# Mutating an antibody Fv against a FecR domain protein

Target, a FecR domain-containing protein from Pseudomonadaceae: MPEVIGLVRSVDGASRFINRGQVAPVRLGQALVVGAVLETDQGRLGLALNDGTRLVLGPDSRLRLAAFEFAPARRALGFRARLERGSLYLKGGELTRLAEAALRIDTADGQVTLDGAAGVLVRAGR

Starting Fv: VH: EVTLKESGPALVKPTQTLTLTCTFSGFSLEYGFNEFGWIRQPPGKALEWLANIDFRYRKYYNPSLKNRLTISKDTSKNQVVLTMTNMDPVDTATYYCAREIQLSMWVWGQGTMVTVSS VL: DIQMTQSPSSLSASVGDRVTITCLASEDINGGLAWYQQKPGKAPKLLIYAAAWLESGVPSRFSGSGSGTDYTLTISSLQPEDFATYYCQQDYDNGVTFGGGTKVEIK

Binder residues carry HC (heavy chain) or LC (light chain), and unprefixed residues belong to the target. Numbering is sequential along each chain. All structures and binding effects here were computed, not measured.

The site lay mostly on target strands. HC L103 and LC W53 covered a patch around V56 and Y89, while HC E35 and HC E100 formed salt bridges with R54, and LC D91 with K91. Around them, HC F33 rested on the A48–G52 stretch, HC R58 paired with helix residue E94, and LC Y92 met A118 and G119.

## HC F55R, LC N30L, LC N94L

Modeling suggested that HC F55R, LC N30L and LC N94L greatly loosened binding versus the starting design. HC F55 had rested on G52, LC N30 had grazed G119–L121, and LC N94 had no stable partner. The mutant could not be placed reliably, leaving the cause unresolved.

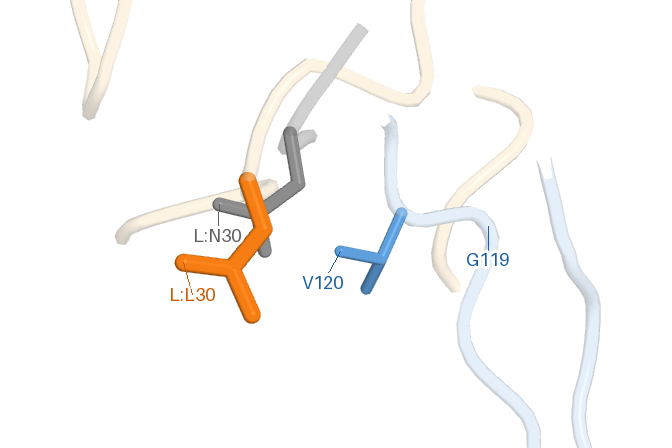
LC N30L beside G119 and V120, with the old side chain gray, the new one orange and target residues blue. Throughout, dashed lines are the polar contacts of just the one model drawn; some don't hold up in repeat predictions, and the text doesn't count them.

## HC S104W, LC I29H, LC S56A

Built into the starting design, HC S104W, LC I29H and LC S56A sharply weakened predicted binding. The original residues had only brushed Y89, G119 and D12, respectively. Tryptophan may have crowded Y89, but no dependable pose emerged to show it.

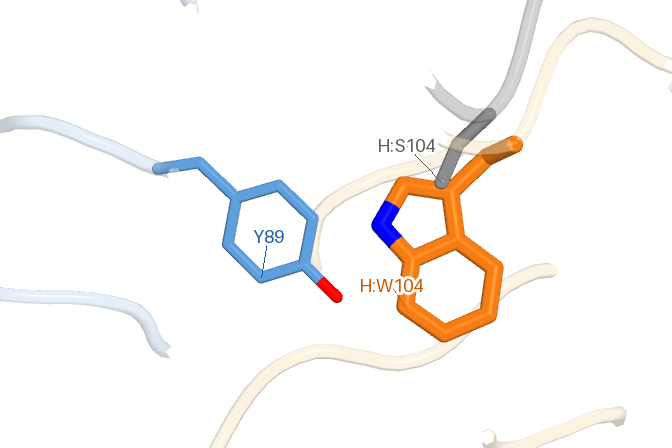
HC S104W next to Y89.

## HC Q102T, LC N30V, LC L54W

For HC Q102T with LC N30V and LC L54W, the computed result was a loss relative to the start. HC Q102 had lain against G46 and V56, which a shorter, branched threonine might not reach. The mutant's placement was uncertain, and the mutations' effects could not be separated.

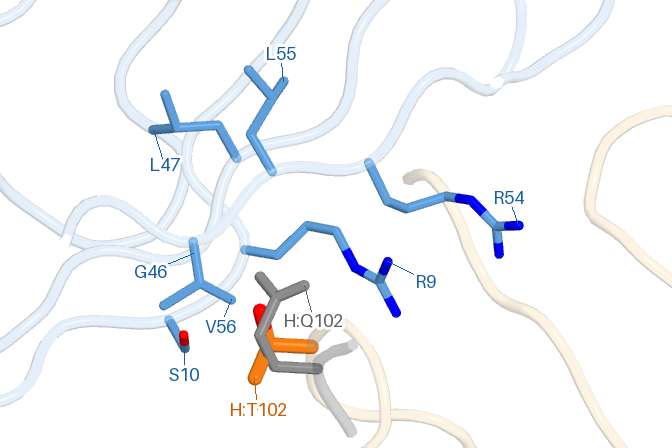
HC Q102T among R9, S10, G46, R54 and V56.

## HC F33Y, HC S104Y, LC Y92G

Predicted binding after HC F33Y, HC S104Y and LC Y92G deteriorated severely, and no convincing complex formed. Glycine removed the LC Y92 ring beside A118 and G119 and may have loosened the backbone that hydrogen-bonded to G119. Added bulk at HC 104 was another possible cause.

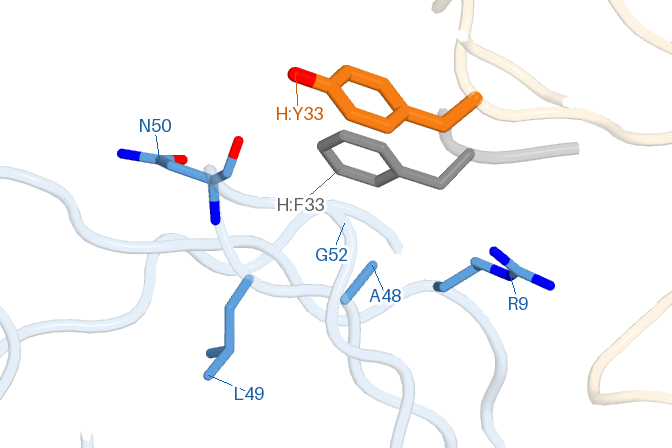
HC F33Y, overlaid on the earlier pose, near R9, A48, N50 and G52.

## LC Y49K

LC Y49K registered as a large predicted regression from the start. This framework tyrosine had touched R44 and V56 only lightly, yet its replacement left no trustworthy pose. Lysine plausibly put an unfavorable positive charge near R44.

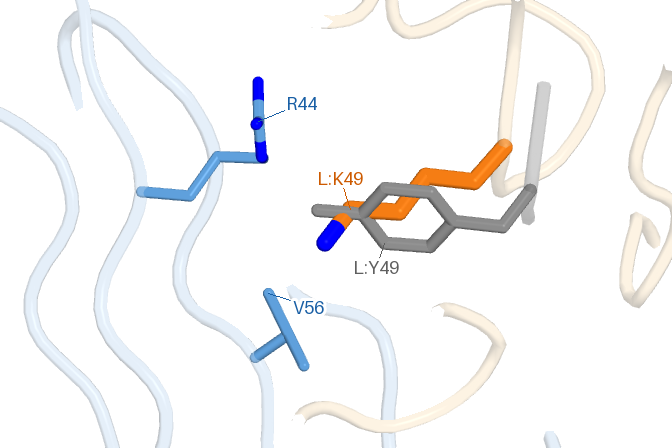
LC Y49K beside R44 and V56.

## HC L103Q, HC S104R, LC W53N

In modeled binding, the mutant with HC L103Q, HC S104R and LC W53N was badly impaired. HC L103 had covered Y89–K91, and LC W53 a broad surface including V56, Y89 and L121. Polar replacements probably sacrificed hydrophobic packing, although the new geometry was unresolved.

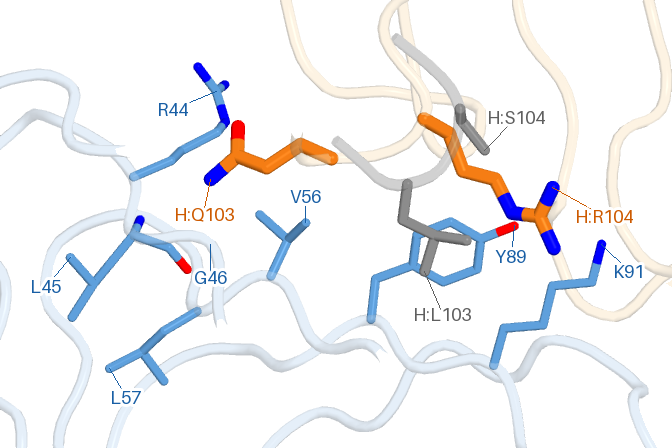
HC L103Q and HC S104R, overlaid on the earlier pose, near R44, V56, Y89 and K91.

## HC E100N, HC L103N, LC Y92W

The model suggested that HC E100N, HC L103N and LC Y92W loosened binding greatly. Together they removed a charge paired with R54, made the side chain on Y89–K91 polar, and enlarged the ring beside A118. Without a reliable pose, none could be singled out.

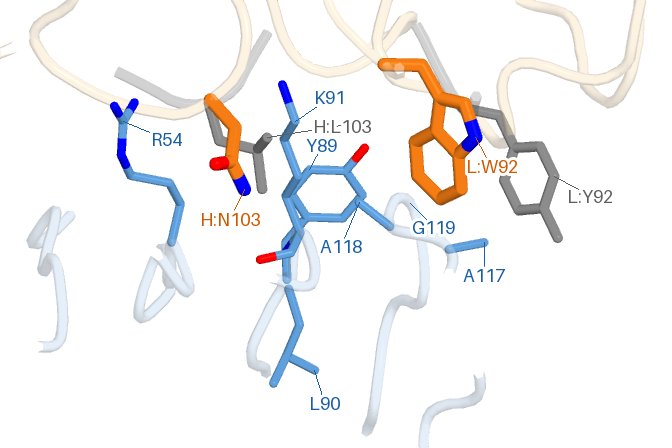
HC L103N and LC Y92W with R54, Y89, K91, A118 and G119.

## HC S104T

Introduced alone, HC S104T weakened predicted binding, so the starting design remained the current lead. Serine had just skimmed Y89, and one added methyl group left the pose uncertain. Limited room would fit this result and the losses in mutants carrying tryptophan, tyrosine or arginine here.

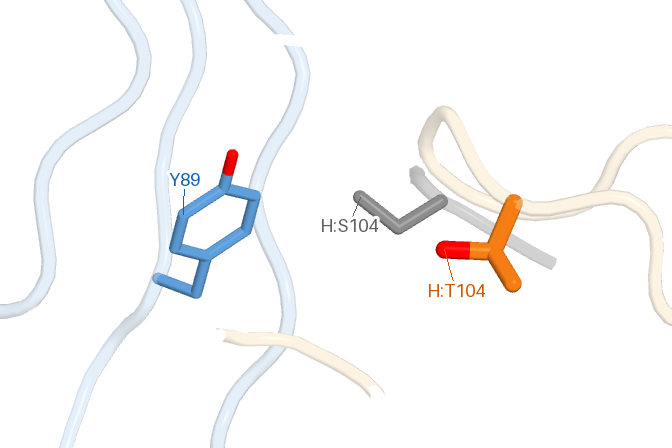
HC S104T next to Y89.

## HC F55Y

For HC F55Y, the computed result was a gain in binding, and it became the current lead. The ring stayed on G52 and now also packed against and hydrogen-bonded to E94. The added hydroxyl apparently reached a polar partner without sacrificing the existing contact.

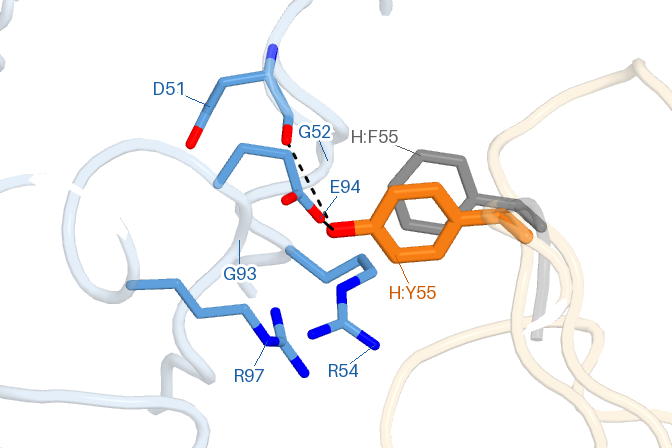
HC F55Y among G52, R54, E94 and R97.

## LC L54W

Predicted binding after LC L54W fell below that of the current lead. The backbone hydrogen bond to R44, which needs no particular side chain, survived. Elsewhere, HC Y55 lost its hold on E94 and HC F33 left D51, suggesting a shift in how the Fv sat.

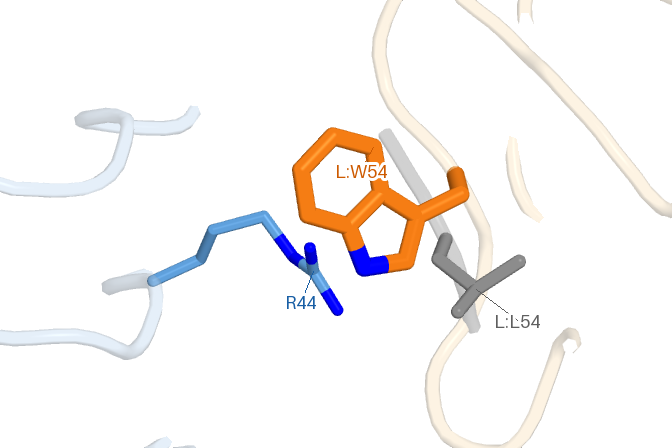
LC L54W beside R44.

## HC F33Y, LC W53F, LC L54W

Combining HC F33Y, LC W53F and LC L54W gave a predicted improvement, and all were carried forward alongside HC F55Y. HC Y33 kept A48 and G52 but traded L49–D51 for R54. The smaller LC F53 retained R44, V56, G58 and S87, gained P59, and lost Y89 and L121. LC Y49 took up packing on V56 as HC Q102 gave it up.

LC W54 kept its backbone bond to R44. Since it had hurt alone, shrinking the neighboring ring may have accommodated it, but no mutant isolated that pairing.

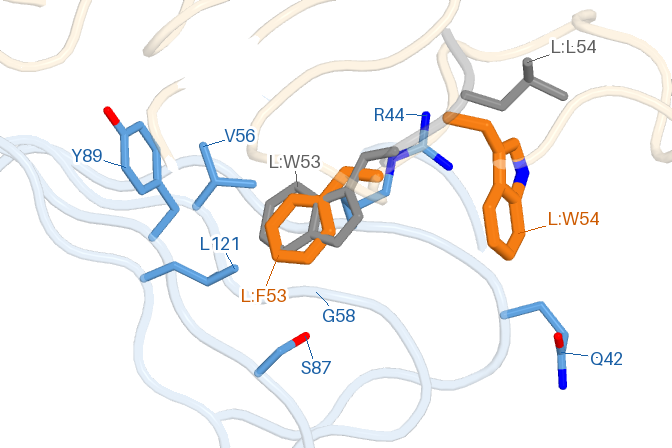
LC W53F and LC L54W with R44, V56, G58, S87, Y89 and L121.

## HC G32Q, HC Y33F, HC R56K

In modeled binding, the mutant with HC G32Q, HC Y33F and HC R56K was improved, making it the current lead. The restored HC F33 regained N50 and D51 and left R54. HC K56 lay against E94 as arginine had, and HC 32 made no lasting contact before or after. These contacts did not establish which mutation helped.

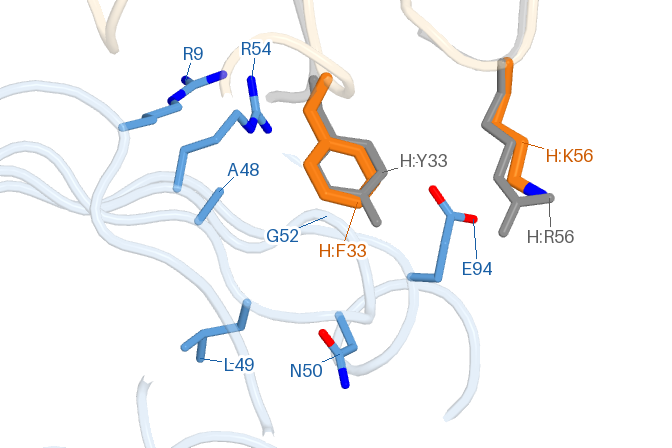
HC Y33F and HC R56K near A48, N50, G52, R54 and E94.

## HC E30W, HC E35W, HC Q102E

The modeled complex suggested that HC E30W, HC E35W and HC Q102E greatly loosened binding versus the current lead. HC W35 still touched R54 but could not form the salt bridge, a likely cost. HC W30 stayed on R9 while exchanging L28 for L7 and V8. HC E102 hydrogen-bonded to S10 but no longer packed against R9.

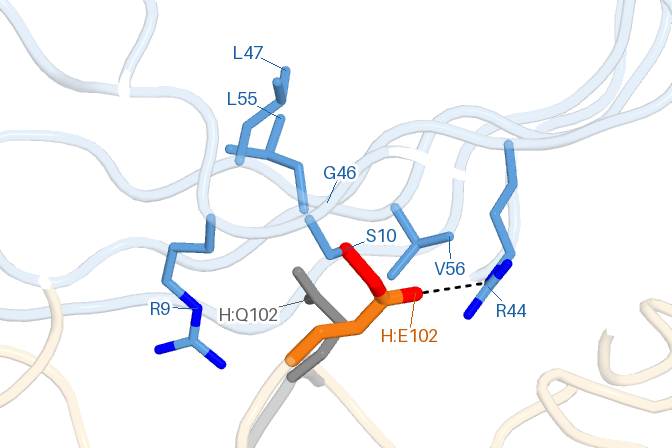
HC Q102E among R9, S10, G46 and V56.

## HC Y31L, HC R58K, LC Y49I

Placed in the current lead, HC Y31L, HC R58K and LC Y49I sharply reduced predicted binding. HC K58 kept the positive charge but lost the E94 salt bridge, perhaps for lack of arginine's reach. HC Y55 also came off E94, and HC F33 off D51. LC I49 retained V56 but lacked the hydrogen bond tyrosine now made to R44, while HC L31 lost a faint contact with R9.

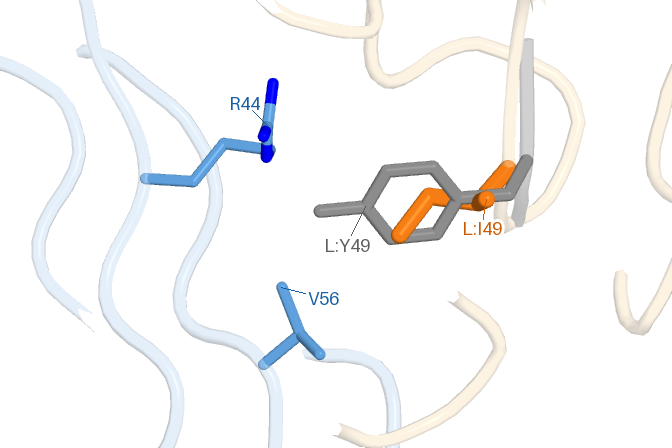
LC Y49I beside R44 and V56.

## HC L103R, LC S56R, LC D91I

For HC L103R with LC S56R and LC D91I, the computed result was a large loss. HC L103 had nestled against R54–V56 and Y89–K91, and LC D91 had hydrogen-bonded to Y89 and K91. No credible pose remained, but adding arginines and removing an acid probably suited this basic surface poorly.

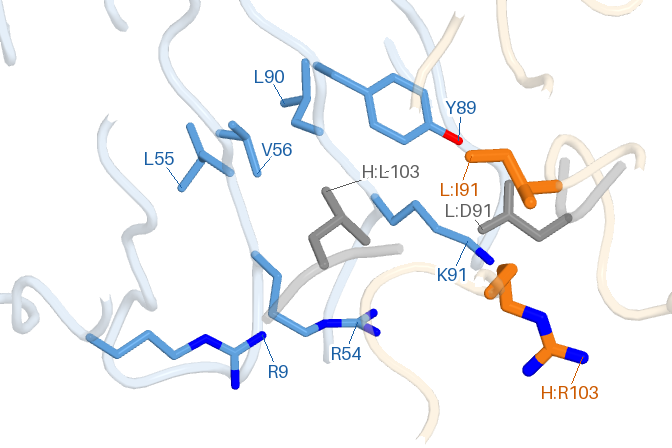
HC L103R and LC D91I, overlaid on the earlier pose, near R54, V56, Y89 and K91.

## HC L103N, LC N30G, LC E55Q

Predicted binding after HC L103N, LC N30G and LC E55Q deteriorated severely. HC N103 hydrogen-bonded to the backbones of R54 and Y89 but lost L55 and L90. LC G30 kept its backbone bond with L121 but lost V120, and LC Q55 still only grazed R44. The new hydrogen bonds, including one from the HC I101 backbone to R9, apparently could not repay the lost packing.

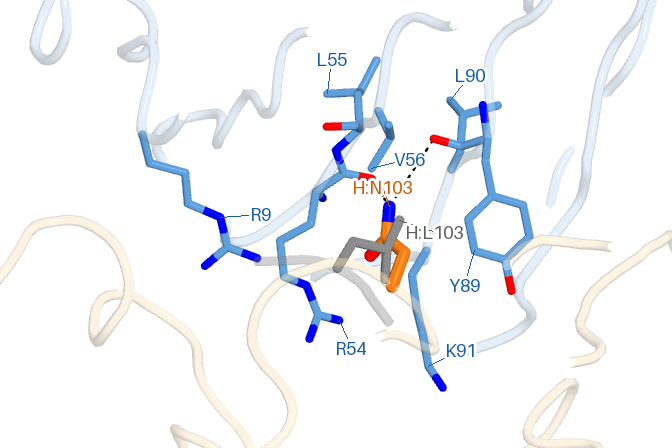
HC L103N among R54–V56 and Y89–K91.

## HC E100D

HC E100D registered as a large predicted regression from the current lead. Glutamate by now barely reached R54, the shorter aspartate made no steady contact, and LC F53 came off Y89. Side-chain length seemed to matter, though these modest changes did not fully explain the drop.

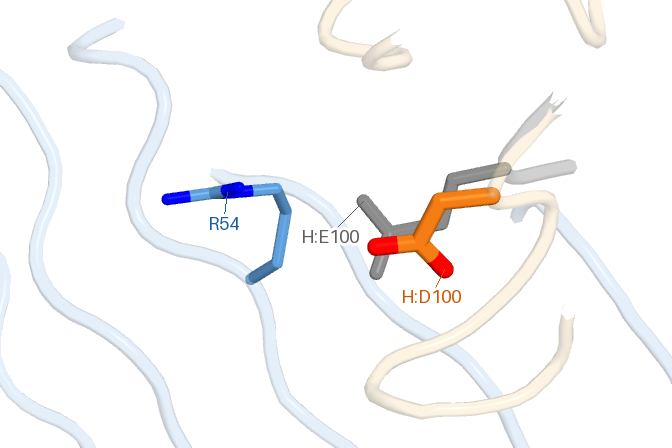
HC E100D near R54.

## The final design and what the predictions favored

The best design carried HC G32Q, HC F55Y, HC R56K, LC W53F and LC L54W, and was predicted to bind far better than the start.

Final Fv: VH: EVTLKESGPALVKPTQTLTLTCTFSGFSLEYQFNEFGWIRQPPGKALEWLANIDYKYRKYYNPSLKNRLTISKDTSKNQVVLTMTNMDPVDTATYYCAREIQLSMWVWGQGTMVTVSS VL: DIQMTQSPSSLSASVGDRVTITCLASEDINGGLAWYQQKPGKAPKLLIYAAAFWESGVPSRFSGSGSGTDYTLTISSLQPEDFATYYCQQDYDNGVTFGGGTKVEIK

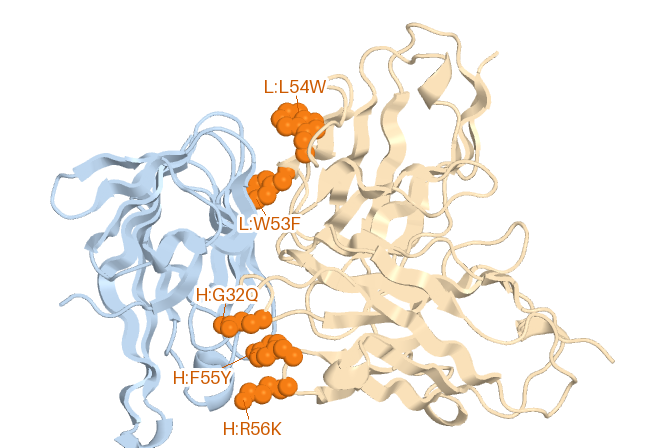
The final complex, with the target pale blue, the binder pale orange and side chains that differ from the start as orange spheres.

At the center, the predictions favored hydrophobic cover for V56 and Y89, with leucine at HC 103 and an aromatic ring at LC 53. Around it, they favored glutamates at HC 35 and HC 100 near R54, aspartate at LC 91 near K91, and tyrosine at LC 49 for R44. E94 was best served by tyrosine at HC 55 and arginine at HC 58. HC F33 on A48–G52, HC Q102 on G46 and V56, and backbone hydrogen bonds from LC N30, LC W54 and LC Y92 rounded out the interface.

Single mutations argued against enlarging HC S104, shortening HC E100, placing lysine at LC 49, or adding LC L54W alone. Combined mutants argued, less directly, against polar or charged residues at HC 103 and against giving up the salt bridges to R54 and E94.